# Nanobody variants against the phosphate uptake regulator PhoU

The target was the phosphate uptake regulator PhoU from Corynebacterium.

Target sequence: MRTAYRDTLNNFANDIVELSDTVHQVMDLASQALLAQPEAAQEPAAQAVARTEDLNLIRERSEARAFELLALEGPVASELRQVVSSIYIVEDFTRMAALATHIATAVLRRSPERVVPESVTPDFARLAELVDDMAQQTNAILKDPAGGIDTAINDDDDAVDKLNATLLALTTADDWAHGSRAAVDVAMLARYYERYADHCVNVCARIVFLATGKLPEGFLSSQFNID

Starting nanobody, numbered sequentially along its chain: EVQLVESGGGLVQPGGSLRLSCAASGFTFWSYLMSWVRQAPGKGLEWIGRIWSIGVATYNPSLKSLVTISRDNSKNTLYLQMNSLRAEDTATYYCATRVFEETFDPMDYWGQGTTVTVSS

Structure prediction before any mutation:
């Protein structure tokens, strides 16, 4: 009985590795498209969008495994909170994938024009760097969830929040010289990176909780729907 | 076939400058993010920086003032300019990229490296 639970949990962990890798690949392709020469952006953007079908298959398998964990859960209430977190892990990755896809489709919609003005491309390159670092930290956590979350992922999330705030302020400044379409595009794209980073922090906390039964320091049970 | 070939390494005196090149072929170079990485003897890999297709670069903060990454998409060539070289900059320098194949299987491609020795 507990063997079936452990086997299902191990299979879910393997599914989560594949889901995480695929989501971060889509985000990397979307960032490459955003930061490509306009005439070179279509290939990486199209690859990001095309990867969505494989991602849907991985997501569906992961959902089925999460519900299998619930079906195997006995009357022990403490394990129920861990299993419920498995559903939210899949939901976080689903939202991250949608955000990455929105970036890629924004690039395709504007092609062959730039989506963002040249003056802010360094800021978006920094955003892309930060979410790539967060992907590397997510992989480290998947490899050793008992090691917990160090401050690096939270520092990256704070840096993304600061950049998003800076970009929003630029688009509303009196000296913004790029027109309202570019202002809306910059603000929306910066928000997509910020929400992606937020979900990345949340999913890492839930992975630690699923594996150990404990939230990392600084995370609230009520915020993660595990009470 | 994806190929990356570094060149421009050699012996240089402390305080000197050196420009490395990376010739790329077998993929749509102008579409991809390119990276520079180095490995000092007996040490692990150290990321130097990367440059996006549009020409914007990001750098390892500890090296930012010493290096400049550029690319010429018309020549399929990546560059690393290094200034004020020190003995600790002695390393093998690699260019790298990740190319997504038709089947969406990402592959990390690295050159063979070019060796820079900083010594009097």
């Amino acid at each position: 009985m507990r063997t079936a639970y452990r086997d299902t949990l191990n299979n879910f962990a393997n599914d989560i590795v594949e889901l995480s890798d695929t989501v971060h690949q889509v985000m990397d392709l979307a960032s490459q498209a955003l930061l490509a020469q306009p005439e070179a952006a279509q290939e990486p953007a199209a690859q990001a969008v095309a990867r969505t079908e494989d991602l849907n298959l991985i997501r569906e398998r992961s959902e089925a495994r999460a519900f299998e964990l619930l079906a195997l859960e006995g009357p022990v209430a403490s394990e129920l909170r861990q299993v419920v977190s498995s559903i939210y892990i899949v939901e976080d990755f689903t939202r991250m994938a949608a955000l990455a896809t929105h970036i890629a489709t924004a690039v395709l919609r504007r092609s062959p024009e730039r989506v963002v003005p040249e003056s802010v491309t360094p800021d978006f390159a920094r955003l892309a760097e930060l979410v790539d670092d967060m992907a590397q930290q997510t992989n480290a956590i998947l490899k050793d969830p008992a090691g917990g979350i160090d401050t690096a992922i939270n520092d990256d999330d704070d840096a993304v929040d600061k950049l998003n705030a800076t970009l929003l302020a630029l688009t509303t400044a009196d000296d913004w010289a790029h027109g309202s379409r570019a202002a809306v595009d910059v603000a929306m794209l910066a928000r997509y990176y910020e929400r992606y980073a937020d979900h990345c922090v949340n999913v890492c906390a839930r992975i630690v909780f699923l594996a150990t039964g404990k939230l990392p320091e600084g995370f609230l049970s009520s915020q993660f729907n595990i009470d | 076939e994806v190929q990356l070939v570094e060149s421009g390494g050699g012996l240089v005196q402390p305080g000197g400058s050196l420009r490395l090149s990376c010739a790329a072929s077998g993929f749509t170079f102008w579409s991809y993010l390119m990276s520079w990485v180095r490995q000092a003897p007996g040490k692990g890999l150290e990321w130097i920086g990367r440059i996006w297709s549009i020409g914007v670069a990001t750098y390892n903060p500890s090296l930012k003032s010493l290096v400049t990454i550029s690319r010429d998409n018309s020549k399929n060539t990546l560059y690393l300019q290094m200034n004020s070289l020190r003995a600790e900059d002695t390393a093998t320098y690699y260019c790298a990229t990740r190319v997504f194949e038709e089947t969406f299987d990402p592959m990390d491609y690295w050159g063979q490296g070019t060796t820079v020795t900083v010594s009097s």

All the structures and binding effects described here were predicted by computation, not measured.

## I54N/F104W

The first mutant, I54N/F104W, was predicted to impair binding. In the starting nanobody, Ile54 in CDR2 lay against PhoU's Leu35 and Ala36, sharing a backbone hydrogen bond with that leucine. Phe104 in CDR3 only grazed the target's Gln47 and Arg51. The mutant could not be placed reliably. A polar asparagine may have suited the nonpolar patch poorly, but the larger tryptophan could also have contributed.

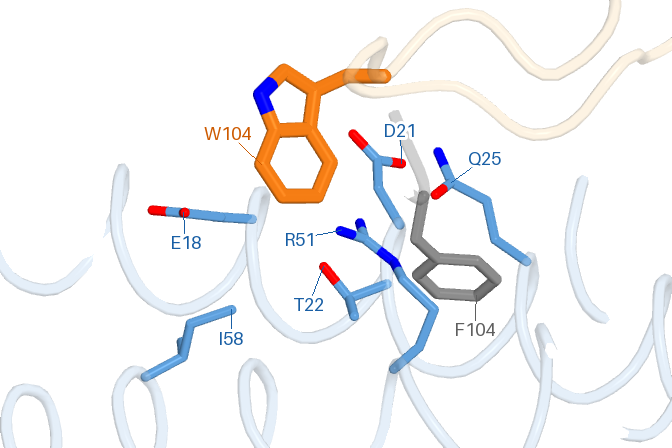
F104W is shown near PhoU's Gln25 and Arg51, with the old side chain gray, the new one orange and target residues blue. Throughout, dashed lines are the polar contacts of just the one model drawn; the description keeps to bonds found in a majority of the models.

## Y32S/F100E

Y32S/F100E gave a large predicted loss relative to the start. Tyr32 in CDR1 had brushed the target's Glu43, while Phe100 in CDR3 had rested on its Leu29. No dependable pose emerged. Putting a charge beside a leucine was one plausible cost, and removing two aromatic rings was another.

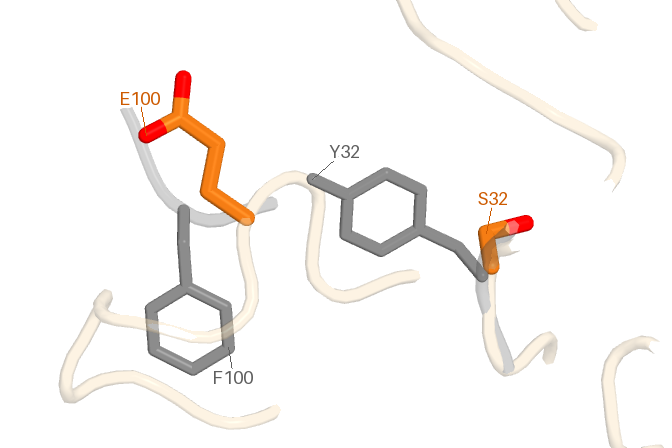
This view shows the nanobody replacements Y32S and F100E.

## S31Y/R50A

With S31Y/R50A, predicted affinity decreased sharply. The nanobody's Ser31, in CDR1, had only just reached PhoU's Ala40, but Arg50 in CDR2 had formed salt bridges with the target's Glu129 and Asp132. Alanine could offer those acids no opposing charge. That may explain the loss, although the pose was uncertain and the bulky tyrosine could have shared the blame.

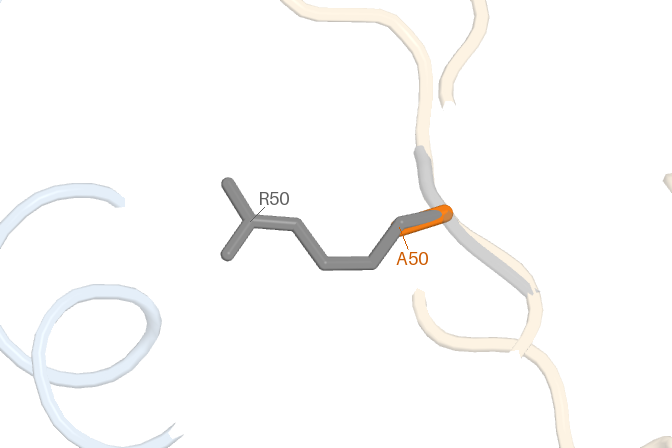
The nanobody replacement R50A is seen up close.

## F100L/D105K

F100L/D105K was predicted to improve binding, and it became the parent sequence for the next mutants. In CDR3, Leu100 kept the hydrophobic contact that phenylalanine had made with PhoU's Leu29. Position 105 had no steady partner as either aspartate or lysine. Elsewhere, the nanobody's Tyr32 settled against the target's Gln32, and its Arg98 gained a salt bridge to the target's Asp132. The charge reversal may have suited this acidic surface, but contacts at the replaced positions did not explain the gain.

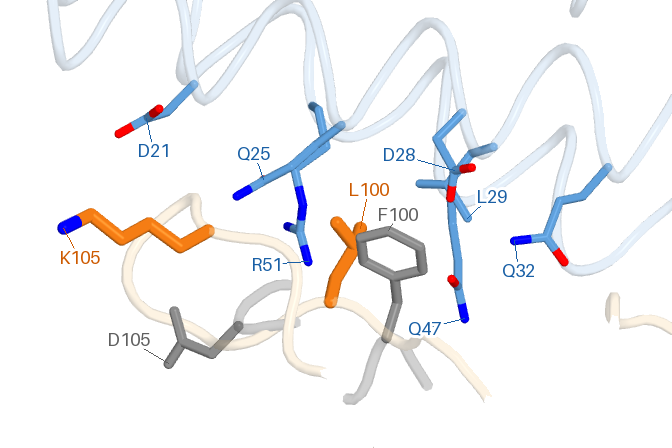
F100L/D105K appears with PhoU residues including Asp28, Leu29, Gln32 and Arg51.

## W30S/S31K

W30S/S31K was predicted to be severely damaging. In CDR1 of the parent sequence, Trp30 lay against PhoU's Glu39 and Ala40, and Ser31 hydrogen-bonded to that alanine's backbone. The mutant had no reliable pose, so this comparison alone could not separate the loss of the ring from the arrival of a long, charged lysine.

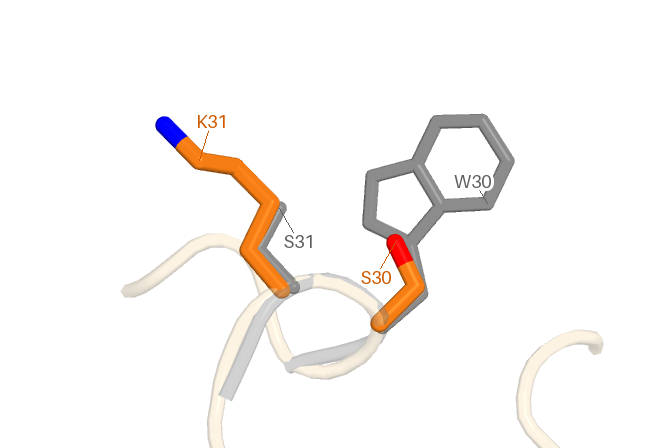
The neighboring nanobody replacements W30S and S31K are shown together.

## W30S/L100F

W30S/L100F brought a predicted gain. Ser30 only skimmed PhoU's Ala40, giving up the tryptophan's packing. The restored Phe100 still covered the target's Leu29, and its backbone now hydrogen-bonded to the target's Gln47. The contacts recently gained by the nanobody's Tyr32 and Arg98 disappeared. Trp30 thus seemed dispensable, which pointed to lysine as the likelier problem in the previous mutant. This became the parent sequence, differing from the start by W30S/D105K.

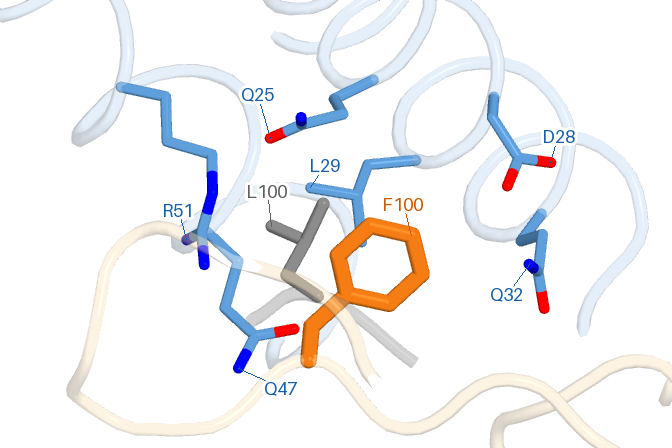
L100F is drawn with PhoU's Gln25, Leu29, Gln32 and Gln47.

## L33H/I54S

Predicted affinity decreased with L33H/I54S. His33 in CDR1 kept leucine's backbone hydrogen bond to PhoU's Gln32, packed against that residue and added a bond to the target's Asp28. Ser54 also made additional hydrogen bonds, but lost isoleucine's packing against the target's Leu35 and Arg114. Nearby CDR2 contacts shifted as well. The extra hydrogen bonds may not have repaid the lost packing, since polar groups must give up water to form them.

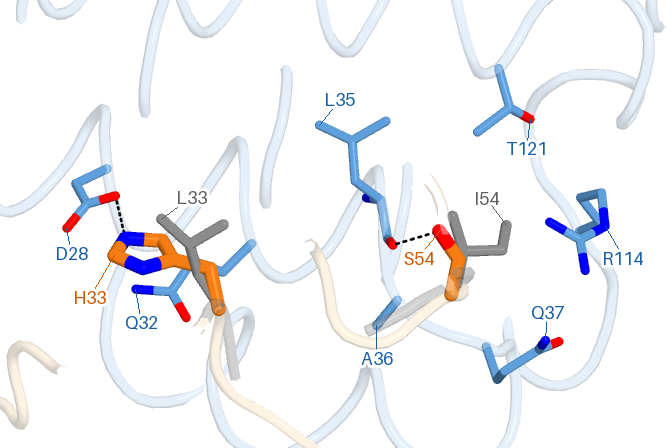
L33H/I54S is shown among PhoU's Asp28, Gln32, Leu35, Ala36 and Arg114.

## L33I/S53D

L33I/S53D was predicted to impair binding greatly, and its pose was unresolved. The nanobody's Leu33 had bonded through its backbone to PhoU's Gln32. Ser53 in CDR2 had nestled against the target's Ala36 and hydrogen-bonded to the backbone of its Gln37. A charged aspartate may have fitted that close approach badly, though isoleucine's branching could also have disturbed CDR1.

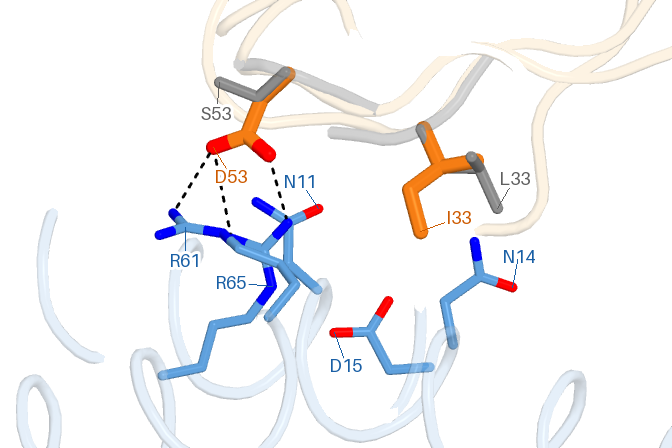
L33I/S53D appears with PhoU's Asn11, Asn14, Asp15, Arg61 and Arg65.

## I54D/T58V

I54D/T58V produced a large predicted loss, again without a trustworthy pose. In CDR2, Ile54 had contacted PhoU's Leu35, Ala36 and Arg114, while Thr58 had hydrogen-bonded to the target's Glu129. Aspartate brought charge to a largely nonpolar contact, and valine removed threonine's hydroxyl. Either could have mattered.

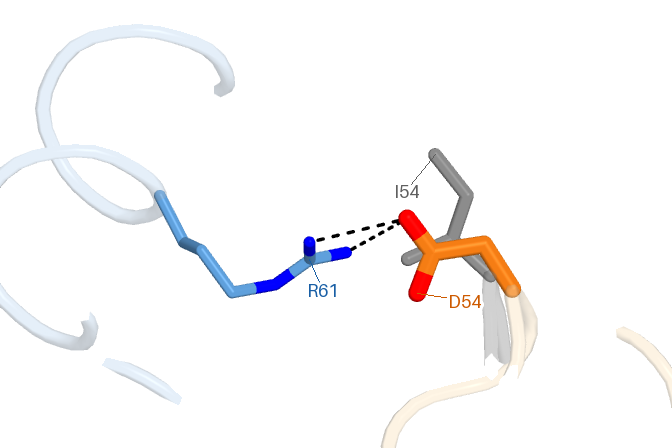
I54D is drawn with the target's Arg61.

## E101Y/F104G

E101Y/F104G was predicted to be advantageous, and both CDR3 replacements joined the parent sequence. The backbone hydrogen bond at position 101 moved from PhoU's Arg51 to its Gln47. Gly104, like the phenylalanine before it, made only glancing contacts. Removing a negative charge or a bulky ring may have helped the loop settle, but neither replacement was tested alone.

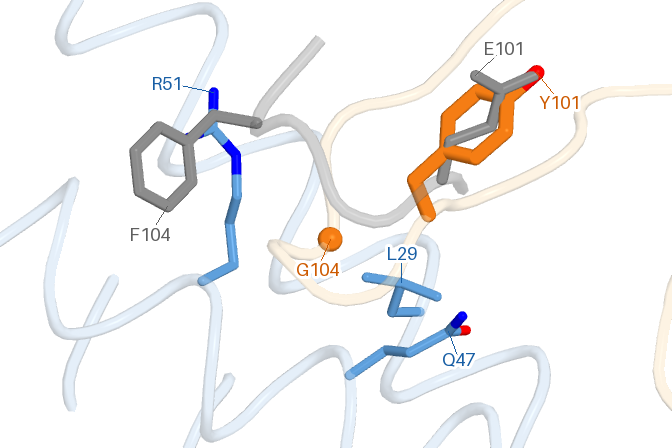
E101Y/F104G is shown beside PhoU's Leu29, Gln47 and Arg51.

## S31K/I54N

Against this new parent sequence, S31K/I54N sharply decreased predicted affinity. The nanobody's Ser31 had bonded to the backbone of PhoU's Ala40 and touched its Pro44, while Ile54 had still occupied the patch around the target's Leu35. The new contacts were uncertain. Both replacements had appeared in earlier losses, consistent with a preference for a small residue at 31 and a hydrophobic one at 54.

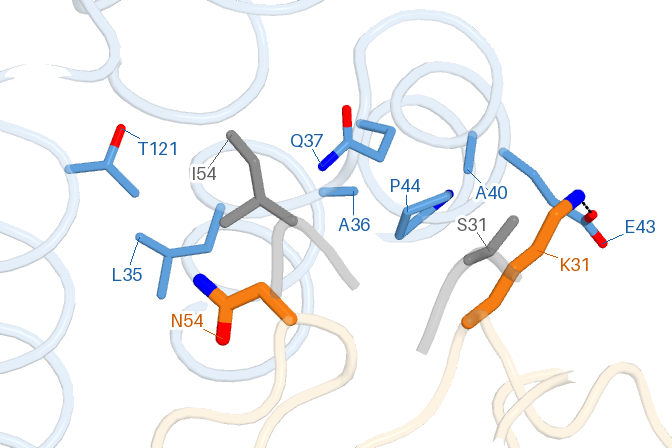
S31K/I54N appears with PhoU's Leu35, Ala36, Ala40 and Pro44.

## S31W/P106T

S31W/P106T was predicted to be highly damaging. Trp31 leaned on PhoU's Ala40 and Glu43 but lacked serine's hydrogen bond. The nanobody's Thr28 and Tyr32 lost their bonds to that glutamate, and its Glu102 came close to it, putting like charges together. In CDR3, Thr106 traded proline's packing against the target's Gln25 for a hydrogen bond to the target's Arg51. The tryptophan plausibly disrupted CDR1's polar network, although losing proline may also have loosened CDR3.

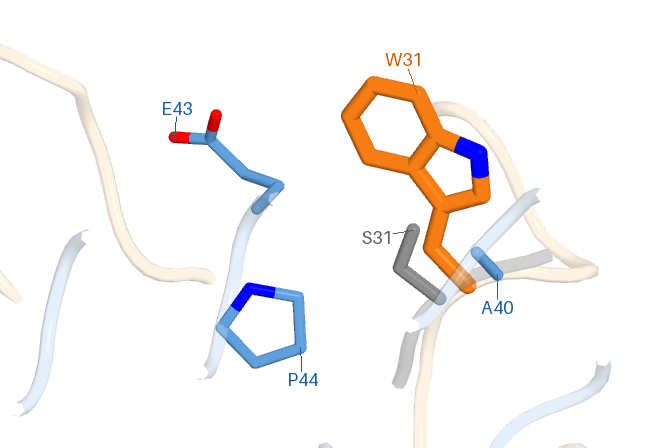
S31W is seen with PhoU's Ala40, Glu43 and Pro44.

## W52T/T58R

W52T/T58R led to a steep predicted loss and could not be positioned with confidence. Trp52 in CDR2 had spanned PhoU's Ser31, Gln32, Leu35, Ala125 and Ala128, a helical surface far too broad for threonine to cover. The nanobody's Thr58 had rested against the target's Glu129. An arginine there might have paired with the acid, but any such benefit was outweighed.

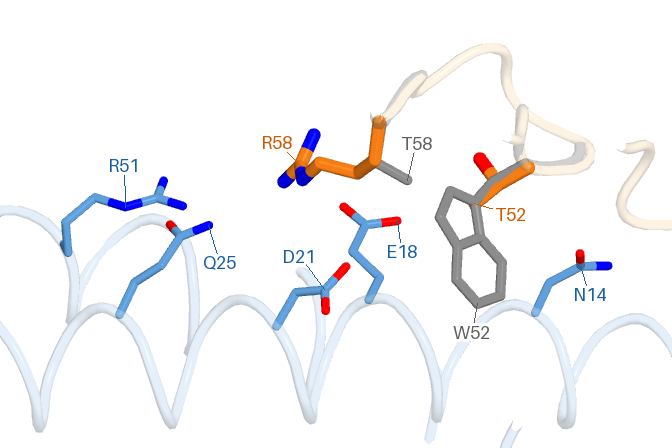
W52T/T58R is drawn with PhoU's Asn14, Glu18, Asp21, Gln25 and Arg51.

## V56T/F100M

V56T/F100M was predicted to impair binding. Thr56 in CDR2 kept valine's contact with PhoU's Pro122 but not with its Thr121. Met100 lost both the packing against the target's Leu29 and the backbone bond to its Gln47, which it now barely reached. The nanobody's Arg98 gained a salt bridge to the target's Asp132, apparently too little to offset the thinner packing.

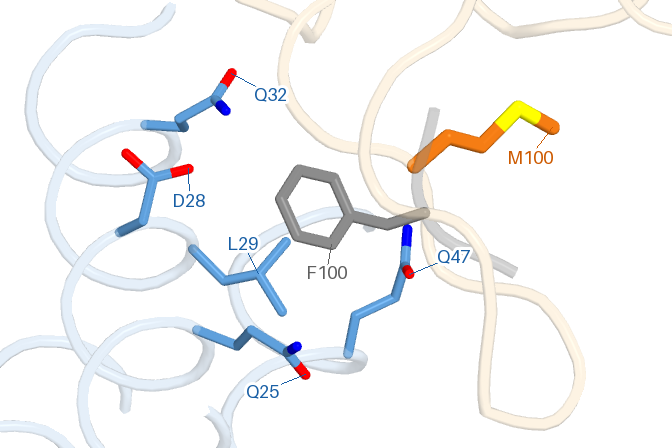
F100M is shown with PhoU residues including Leu29, Gln32 and Gln47.

## R50S/I54T

With R50S/I54T, predicted affinity decreased greatly, and no convincing pose remained. Serine could not reproduce the salt bridge from the nanobody's Arg50 to PhoU's Asp132. Threonine kept isoleucine's branching but offered less nonpolar surface to the target's Leu35 and Ala36. Two CDR2 anchors may therefore have weakened at once.

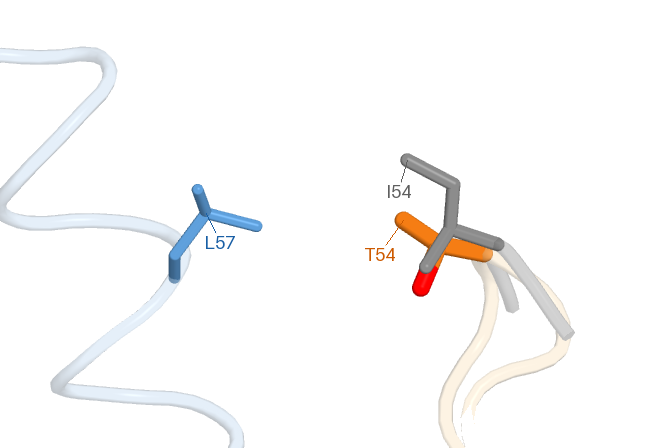
I54T appears with the target's Leu57.

## Y32Q/R50H

Y32Q/R50H gave a large predicted loss. Glutamine at nanobody position 32 lost tyrosine's hydrogen bonds to PhoU's Glu43 and Gln47. His50 hydrogen-bonded to the target's Glu129 but, being shorter than arginine and mostly neutral, did not keep the salt bridge to its Asp132. The nanobody's Ser31 and Arg98 also lost their respective bonds to PhoU's Ala40 and Asp28, suggesting a disturbance across all three loops.

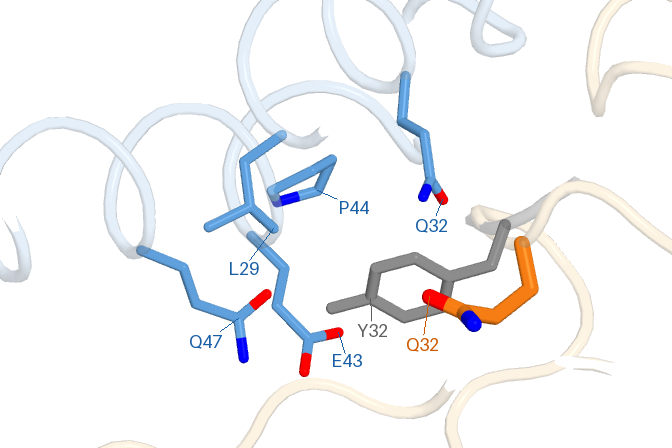
Y32Q is drawn with PhoU's Gln32, Glu43, Pro44 and Gln47.

## S30D/S53D

S30D/S53D was predicted to impair binding severely, leaving the pose in doubt. The nanobody's Ser30 had scarcely met PhoU's Ala40, whereas its Ser53 had fitted closely against the target's Ala36 and the backbone of Gln37. Both mutants containing S53D fared very poorly, which cast suspicion on that replacement without isolating it.

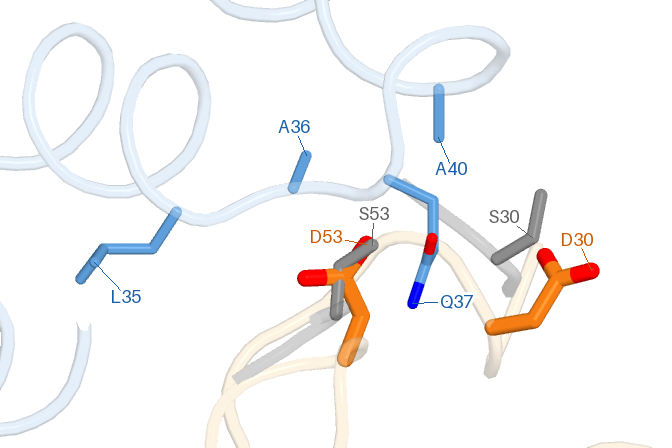
S30D/S53D is shown near PhoU's Leu35, Ala36, Gln37 and Ala40.

## W30S/E101Y/F104G/D105K

The best design overall carried W30S/E101Y/F104G/D105K, with a large predicted gain over the start and a confidently modelled interface.

Final sequence: EVQLVESGGGLVQPGGSLRLSCAASGFTFSSYLMSWVRQAPGKGLEWIGRIWSIGVATYNPSLKSLVTISRDNSKNTLYLQMNSLRAEDTATYYCATRVFYETGKPMDYWGQGTTVTVSS

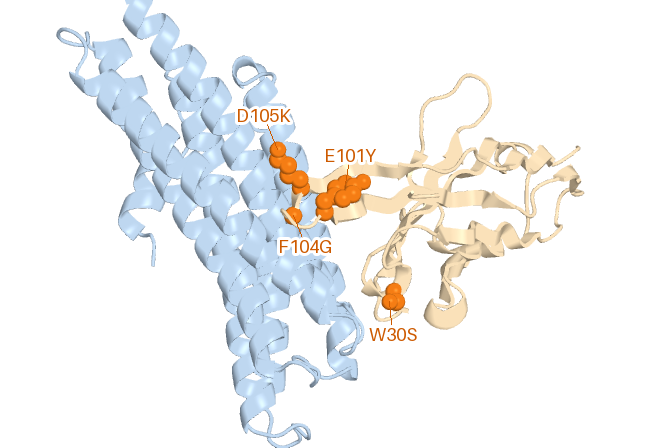
The whole complex shows PhoU in pale blue and the nanobody in pale orange, with W30S/E101Y/F104G/D105K as orange spheres.

So what did PhoU want from a binder? Because replacements came in pairs, the preferences at single positions remained inferences. In CDR2, the predictions favored a positive Arg50 facing the target's Asp132, a broad aromatic Trp52 across its helices, a small Ser53, and a hydrophobic Ile54 against its Leu35 and Ala36. The nanobody's Val56 and Thr58 added packing alongside.

In CDR1, they favored a small Ser31 beside the target's Ala40, with Thr28 and Tyr32 hydrogen-bonding to its Glu43. In CDR3, they favored Phe100 on the target's Leu29, supported by Arg98 at its Asp28 and Pro106 at its Gln25, within a less acidic loop carrying Tyr101, Gly104 and Lys105. Large rings at nanobody positions 30 and 104 appeared unnecessary.

The predictions argued against long or bulky residues at nanobody position 31, aspartate at 53, polar residues at 54, and giving up Tyr32, Arg50 or Trp52. They also discouraged trading close hydrophobic packing for extra polar contacts.